Interviewer: The starting design is a nanobody against a resolvase/invertase-type recombinase catalytic domain-containing protein from Actinomycetes.

Target sequence: MSRLYLDEHKARGYIVVATEVADADVTSVRRDVMSLRMKGQSRIHFTKESDRRRRVILSELIRTGVRSHVYVSSAKHDEVARDECLSALIGDVSRLGVTHIVLERDDSIVKFDRRILFREIAAQGLGPSAIQYSHERSRDEPLLWISDAIAWSYGRGGEWRDRIDPLCTSIKVVP

Starting nanobody: DVQLVESGGGLVQPGGSLRLSCAASESLSNFNNMAWYRQGPGEQRELVAVISLRGNTYYADSVKGRFTISRDNAKNMVYLLMSNLRPEDTAVYYCNRQNIPPWGQGTQVTVSS

With residues numbered sequentially along each chain, how does the nanobody sit?

Designer: Structures and outcomes alike are computed rather than measured, with each mutation's effect inferred from a prediction of the complex. The nanobody covers two neighboring stretches of the target, roughly Ser59 to Arg67 and Arg161 to Thr169. In CDR1, Asn32 and Asn33 hydrogen-bond to the target's backbone around Asp165 and Cys168. In CDR2, Ser52, Arg54 and Asn56 gather around the target's Asp165, while Val50 and Tyr58 rest against its Pro166. CDR3 runs alongside the target's Arg67.

Interviewer: The first trial is Val50→Ala, in the nanobody's CDR2. What happens?

Designer: It is predicted to be strongly deleterious. Val50 packs against the target's Pro166, and with alanine there is no reliable placement of the nanobody. Removing two methyl groups may leave a gap beside the proline ring.

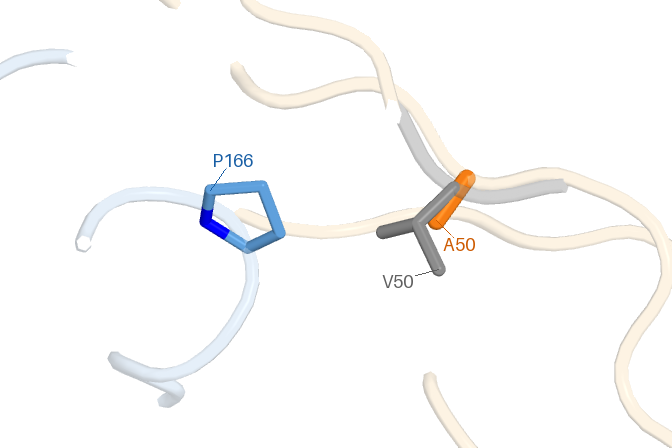
Val50→Ala, overlaid on the earlier pose near Pro166, with the old side chain gray, the new one orange and target residues blue. Throughout, dashed lines are the polar contacts of just the one model drawn; the description keeps to bonds found in a majority of the models.

Interviewer: What about Tyr58→Leu, also in CDR2?

Designer: Computed binding goes down sharply. The tyrosine lies across the target's Ile62, Arg63 and Pro166, bridging both stretches. The leucine variant has no convincing pose, so I can only infer that a smaller, branched side chain cannot replace that flat ring.

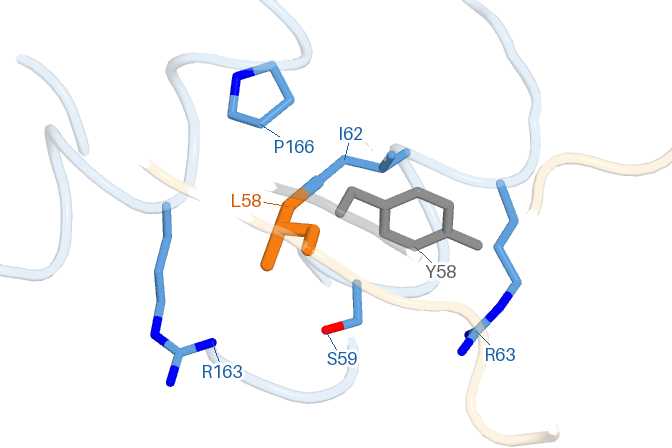
Tyr58→Leu, with the target's Ile62, Arg63 and Pro166.

Interviewer: And Arg54→Asn, in the same loop?

Designer: That is computed to be highly unfavorable. Arg54 forms salt bridges with the target's Asp162 and Asp165, despite lying near the positive Arg161. Asparagine has neither the charge nor the reach for that, which may be why the docking becomes uncertain.

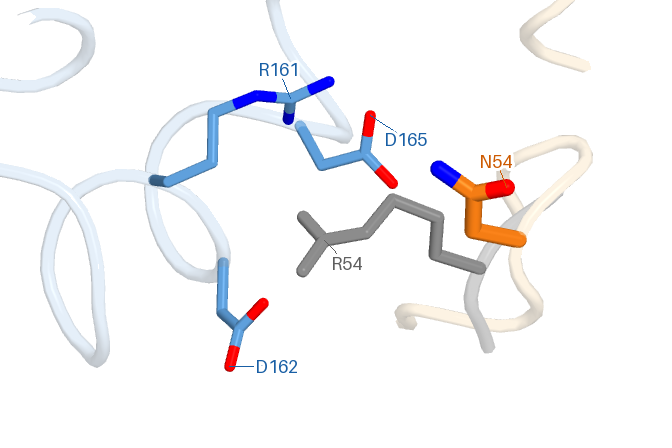
Arg54→Asn, with the target's Arg161, Asp162 and Asp165.

Interviewer: How does Tyr58→Trp fare?

Designer: It is predicted to be strongly beneficial. Tryptophan keeps the packing on the target's Ile62, Arg63 and Pro166 and extends to Ser59, where it also hydrogen-bonds to both side chain and backbone. The broader ring and its NH donor seem to suit this helix, even though the nanobody's Gln98 loses a hydrogen bond to the target's Thr169. Trp58 is carried forward in the best design so far.

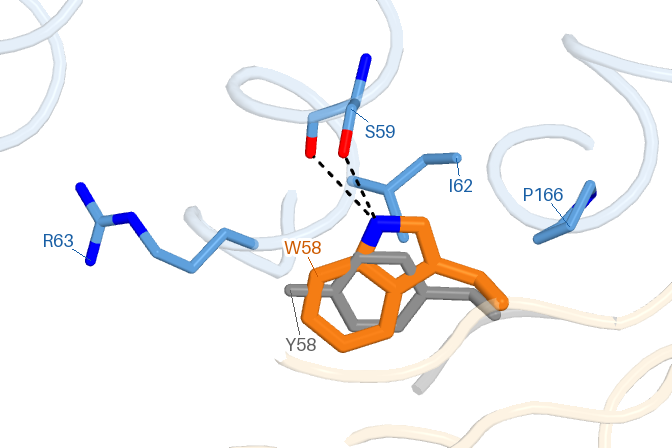
Tyr58→Trp, with the target's Ser59, Ile62, Arg63 and Pro166.

Interviewer: On that background, what does Val50→His do?

Designer: Computed binding drops steeply. Histidine still touches the target's Pro166, and Arg54 and Gln98 of the nanobody pick up contacts, but Trp58 stops packing on Ser59 and Pro166. A larger, polar ring may be disturbing the tryptophan's seat. Taken with alanine, this suggests valine is about the right size.

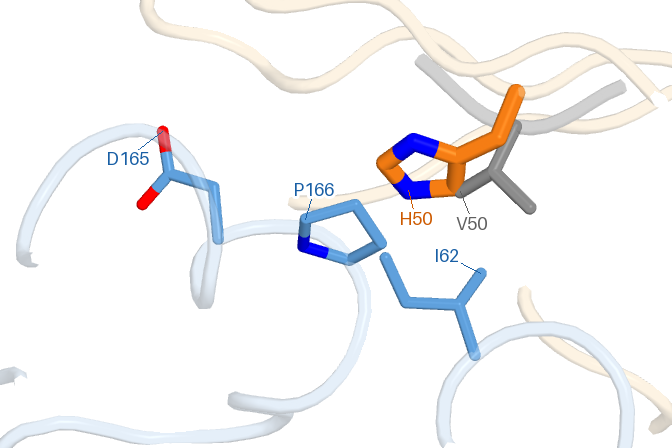
Val50→His, with the target's Ile62, Asp165 and Pro166.

Interviewer: What comes of Ser52→Trp, in CDR2?

Designer: A large fall in computed binding. The small serine sits against the target's Asp165 and hydrogen-bonds to it. With tryptophan, no dependable pose emerges, probably because there is too little room for the ring.

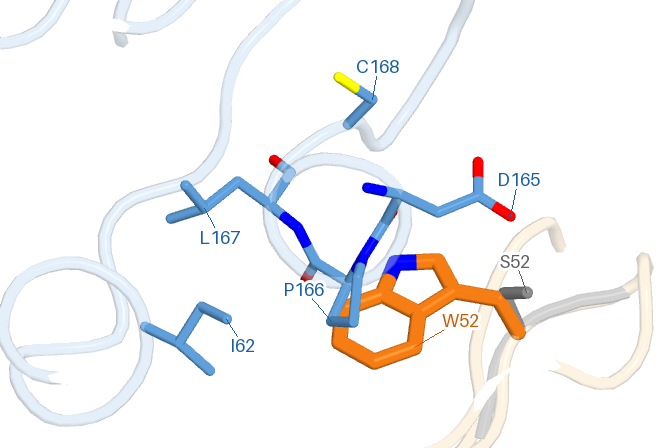
Ser52→Trp, overlaid on the earlier pose near the target's Asp165 and Pro166.

Interviewer: And Asn56→Tyr, further along the loop?

Designer: It is computed to be unfavorable. Both residues pack on the target's Asp162 and Asp165, but the hydrogen bond moves from Asp165 to Asp162, and the nanobody's Trp58 loses its packing on Pro166. The compact amide appears to fit this acidic patch better.

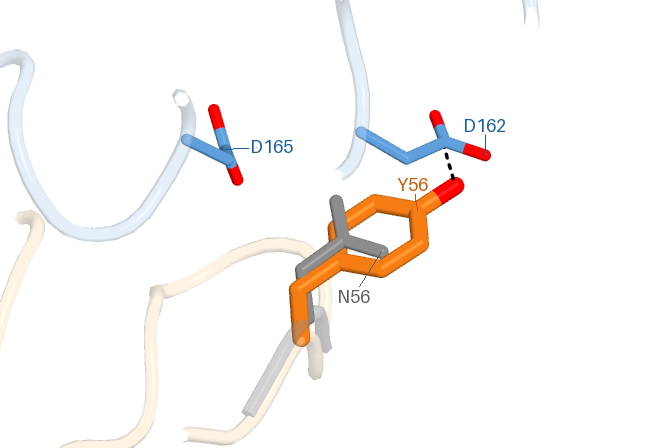
Asn56→Tyr, with the target's Asp162 and Asp165.

Interviewer: What does Arg54→Asn do now that Trp58 is present?

Designer: Again it is predicted to be strongly deleterious. This time there is a pose to inspect: asparagine hydrogen-bonds to the target's Asp165, but both salt bridges are gone. A neutral hydrogen bond seems a poor substitute for pairing charges.

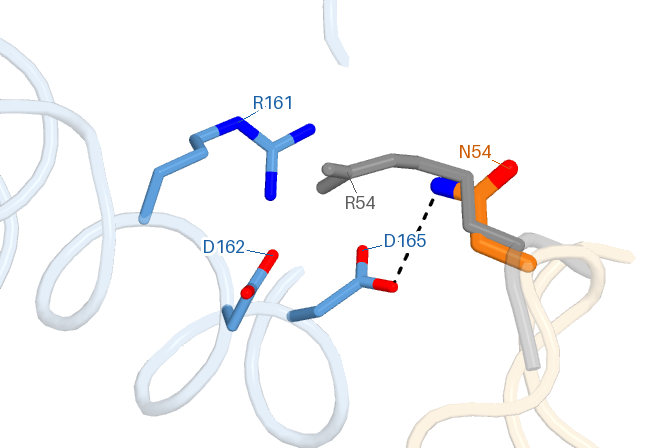
Arg54→Asn in the Trp58 design, with the target's Arg161, Asp162 and Asp165.

Interviewer: In CDR3, how does Gln98→Tyr turn out?

Designer: Computed binding goes up. Glutamine hydrogen-bonds to the backbone of the target's Pro166. Tyrosine instead bonds to the backbone of Ile62 and Val66, and packs against Ile62, Gly65, Arg67 and Leu167. The nanobody's Asn99 also gains a hydrogen bond to the target's Gly65 backbone. The ring plausibly fills a hollow between the two stretches while its hydroxyl finds polar partners. Tyr98 joins Trp58 in the best design so far.

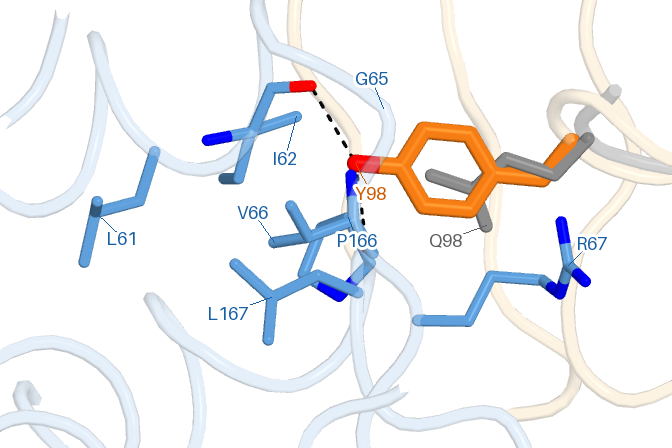
Gln98→Tyr, with the target's Ile62, Gly65, Val66, Arg67 and Leu167.

Interviewer: What is the result for Arg54→Ser?

Designer: It is computed to be very unfavorable. In place of arginine's salt bridges to the target's Asp162 and Asp165, serine only grazes Asp165, and Asn99 loses its new bond to Gly65. Relief from the nearby Arg161 charge apparently cannot repay those losses.

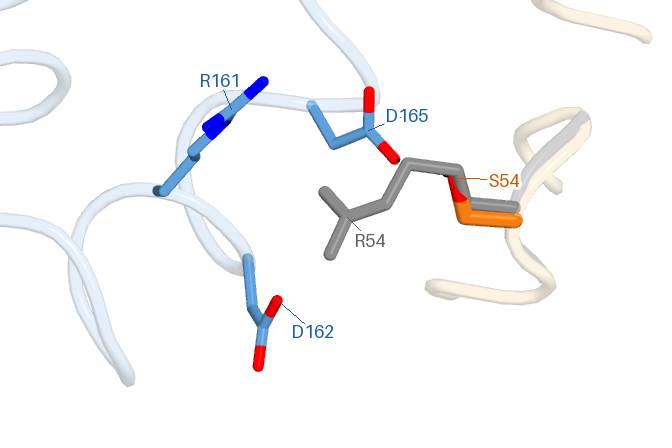
Arg54→Ser, with the target's Arg161, Asp162 and Asp165.

Interviewer: How about Thr57→Pro, in CDR2?

Designer: Computed binding goes down a long way. Threonine only brushes the target's Pro166, and proline makes no persistent contact, so direct contacts explain little. Across the interface, Tyr98 loses its packing on the target's Leu167, and Asn99 its bond to Gly65. Proline restricts the backbone and lacks an amide hydrogen, so it may distort the segment carrying Asn56 and Trp58.

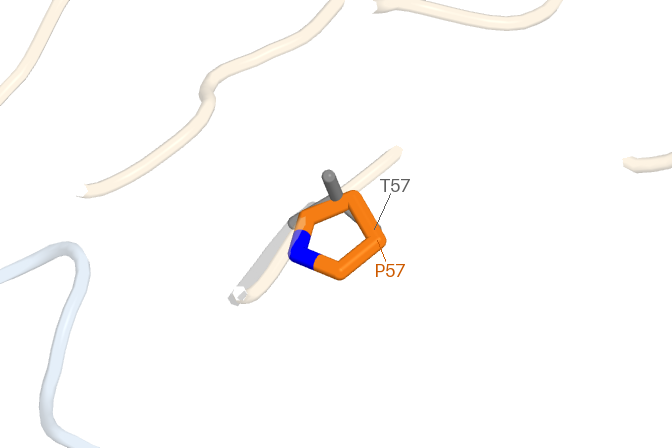
Thr57→Pro, with no target residue near enough to be drawn.

Interviewer: And Thr57→Arg?

Designer: That is predicted to be neutral. Arginine gives up threonine's glancing touch and finds no lasting partner on the target. Since such a different side chain is tolerated, proline's cost probably comes from the backbone. The design keeps Thr57.

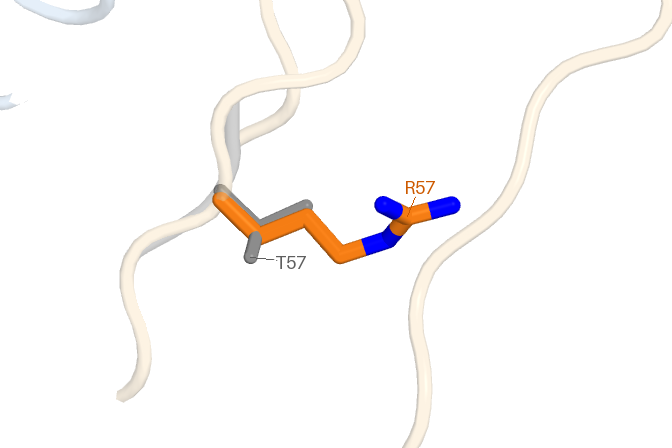
Thr57→Arg, with no target residue in range to be drawn.

Interviewer: In CDR1, what does Asn33→Trp do?

Designer: It is predicted to be severely deleterious. Asn33 rests on the target's Pro166 and hydrogen-bonds to the backbone of Pro166 and Cys168. The tryptophan variant cannot be placed with confidence, perhaps because the ring is too bulky for a spot so close to the target's main chain.

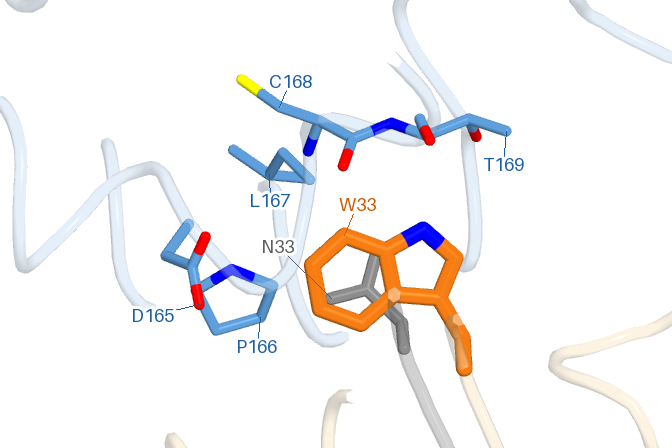
Asn33→Trp, with the target's Asp165, Pro166 and Cys168.

Interviewer: What about Tyr98→Trp?

Designer: Computed binding falls markedly. Tryptophan still lies against the target's Gly65 and Arg67, but loses tyrosine's packing on Ile62 and Leu167 and its bonds to the Ile62 and Val66 backbone. The bond from Asn99 to Gly65 goes too. The wider ring, with no hydroxyl at its tip, seems to fit less well.

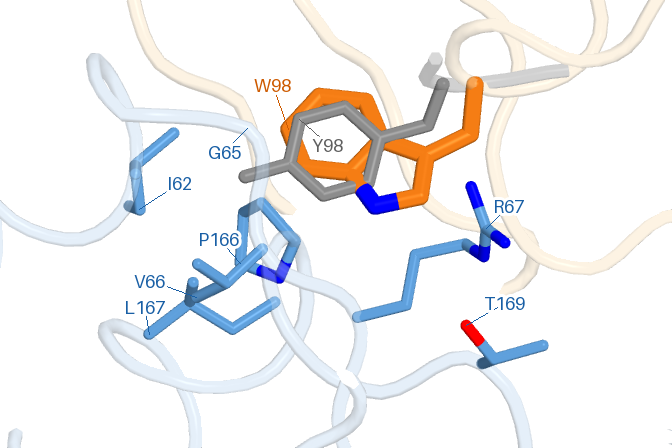
Tyr98→Trp, with the target's Ile62, Gly65, Val66, Arg67 and Leu167.

Interviewer: How does Arg54→His compare?

Designer: It is computed to be unfavorable. Histidine packs on the target's Asp165 and hydrogen-bonds to it, which may soften the loss relative to serine. But it is shorter than arginine and mostly uncharged, and neither salt bridge survives.

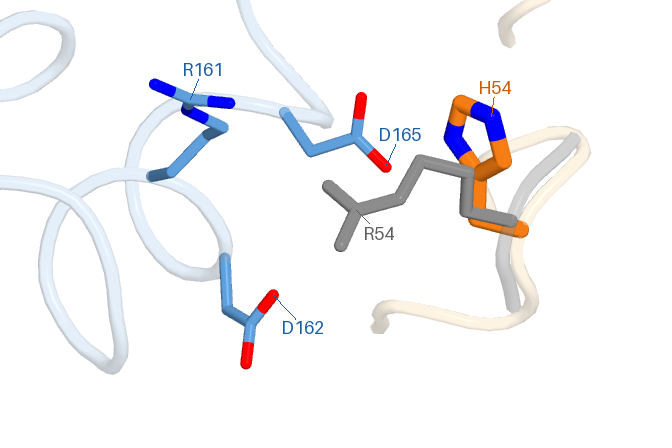
Arg54→His, with the target's Arg161, Asp162 and Asp165.

Interviewer: And Asn33→Ala?

Designer: This mutation is predicted to be beneficial. Alanine gives up the hydrogen bonds to the target's backbone but stays against Pro166. The nanobody's Ser52 now packs on that proline while Val50 no longer does, and Tyr98 loses its bond to Val66. These contacts do not clearly explain the gain. A small side chain may let the surfaces settle together, which would fit the result with tryptophan. Ala33 is kept in the best design so far.

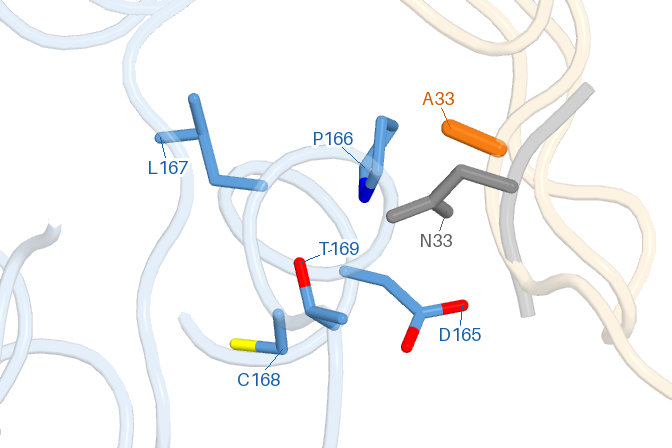
Asn33→Ala, with the target's Asp165, Pro166 and Cys168.

Interviewer: From there, what happens with Trp58→Phe?

Designer: Computed binding goes down. Phenylalanine still packs on the target's Ser59, Ile62 and Arg63, but cannot hydrogen-bond to Ser59. The framework's Leu47 also loses contact with Arg63, although Val50 returns to Pro166. Tryptophan's advantage likely involves its NH as well as its size.

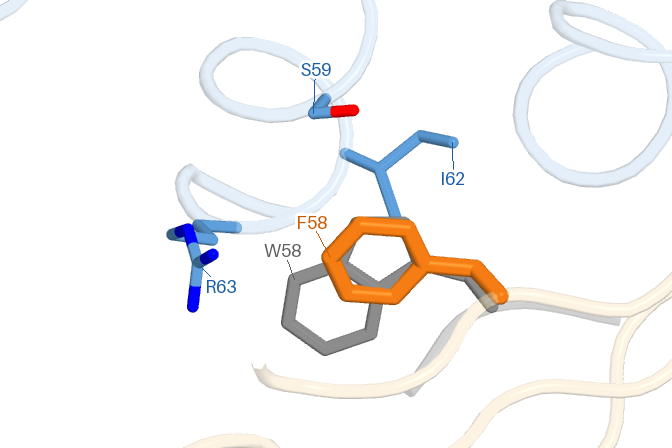
Trp58→Phe, with the target's Ser59, Ile62 and Arg63.

Interviewer: And Tyr98→Trp, with Ala33 in place?

Designer: It is predicted to be deleterious, though less so than before. Tryptophan now matches tyrosine's packing partners and bonds to the backbone of the target's Gly65 and Val66 instead of Ile62, and Val50 regains Pro166. However, Asn99 loses its backbone hydrogen bond to the target's Arg67. Both tryptophan variants lose the Ile62 bond and an Asn99 bond, suggesting that tyrosine positions CDR3 better.

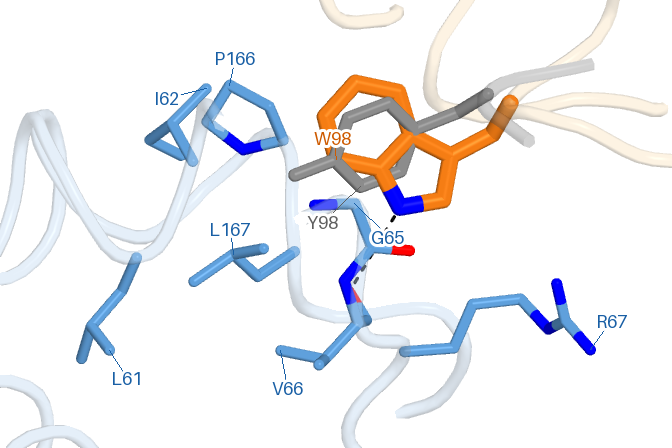
Tyr98→Trp in the Ala33 design, with the target's Ile62, Gly65, Val66, Arg67 and Leu167.

Interviewer: Which design is best overall?

Designer: The one combining Tyr58→Trp, Gln98→Tyr and Asn33→Ala. Its computed binding is far above that of the starting design, and its interface is predicted with confidence.

Final nanobody: DVQLVESGGGLVQPGGSLRLSCAASESLSNFNAMAWYRQGPGEQRELVAVISLRGNTWYADSVKGRFTISRDNAKNMVYLLMSNLRPEDTAVYYCNRYNIPPWGQGTQVTVSS

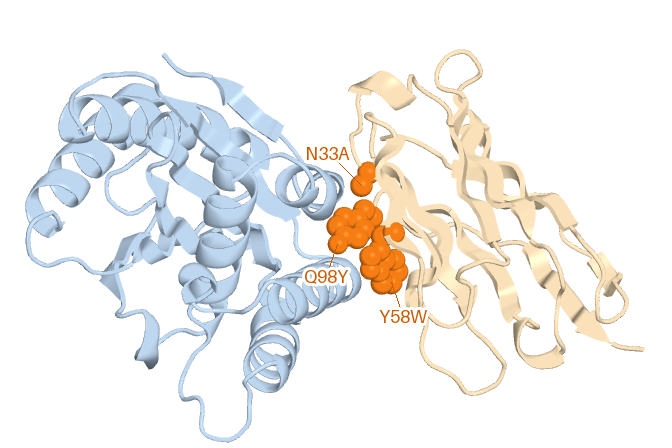
The whole final complex, with the target pale blue, the nanobody pale orange and the side chains that differ from the start as orange spheres.

Interviewer: So what does this target want from a binder?

Designer: The predictions favor two aromatic residues that both pack and hydrogen-bond: the nanobody's Trp58 against the target's Ser59, Ile62 and Arg63, and Tyr98 among Ile62, Gly65, Arg67 and Leu167. At the target's Asp162 and Asp165, they favor a long, positive Arg54, supported by the small polar Ser52 and Asn56. Near the target's Pro166, they favor compact side chains, with alanine at binder position 33 and valine at 50. Asn32 and Asn99 supply hydrogen bonds at the edges, though neither is varied here.

The predictions argue against bulky rings at binder positions 33, 52 and 56, either shrinking or enlarging Val50, and removing the charge at 54. They also disfavor leucine or phenylalanine at 58, tryptophan at 98, and proline at 57, a position that otherwise tolerates even arginine.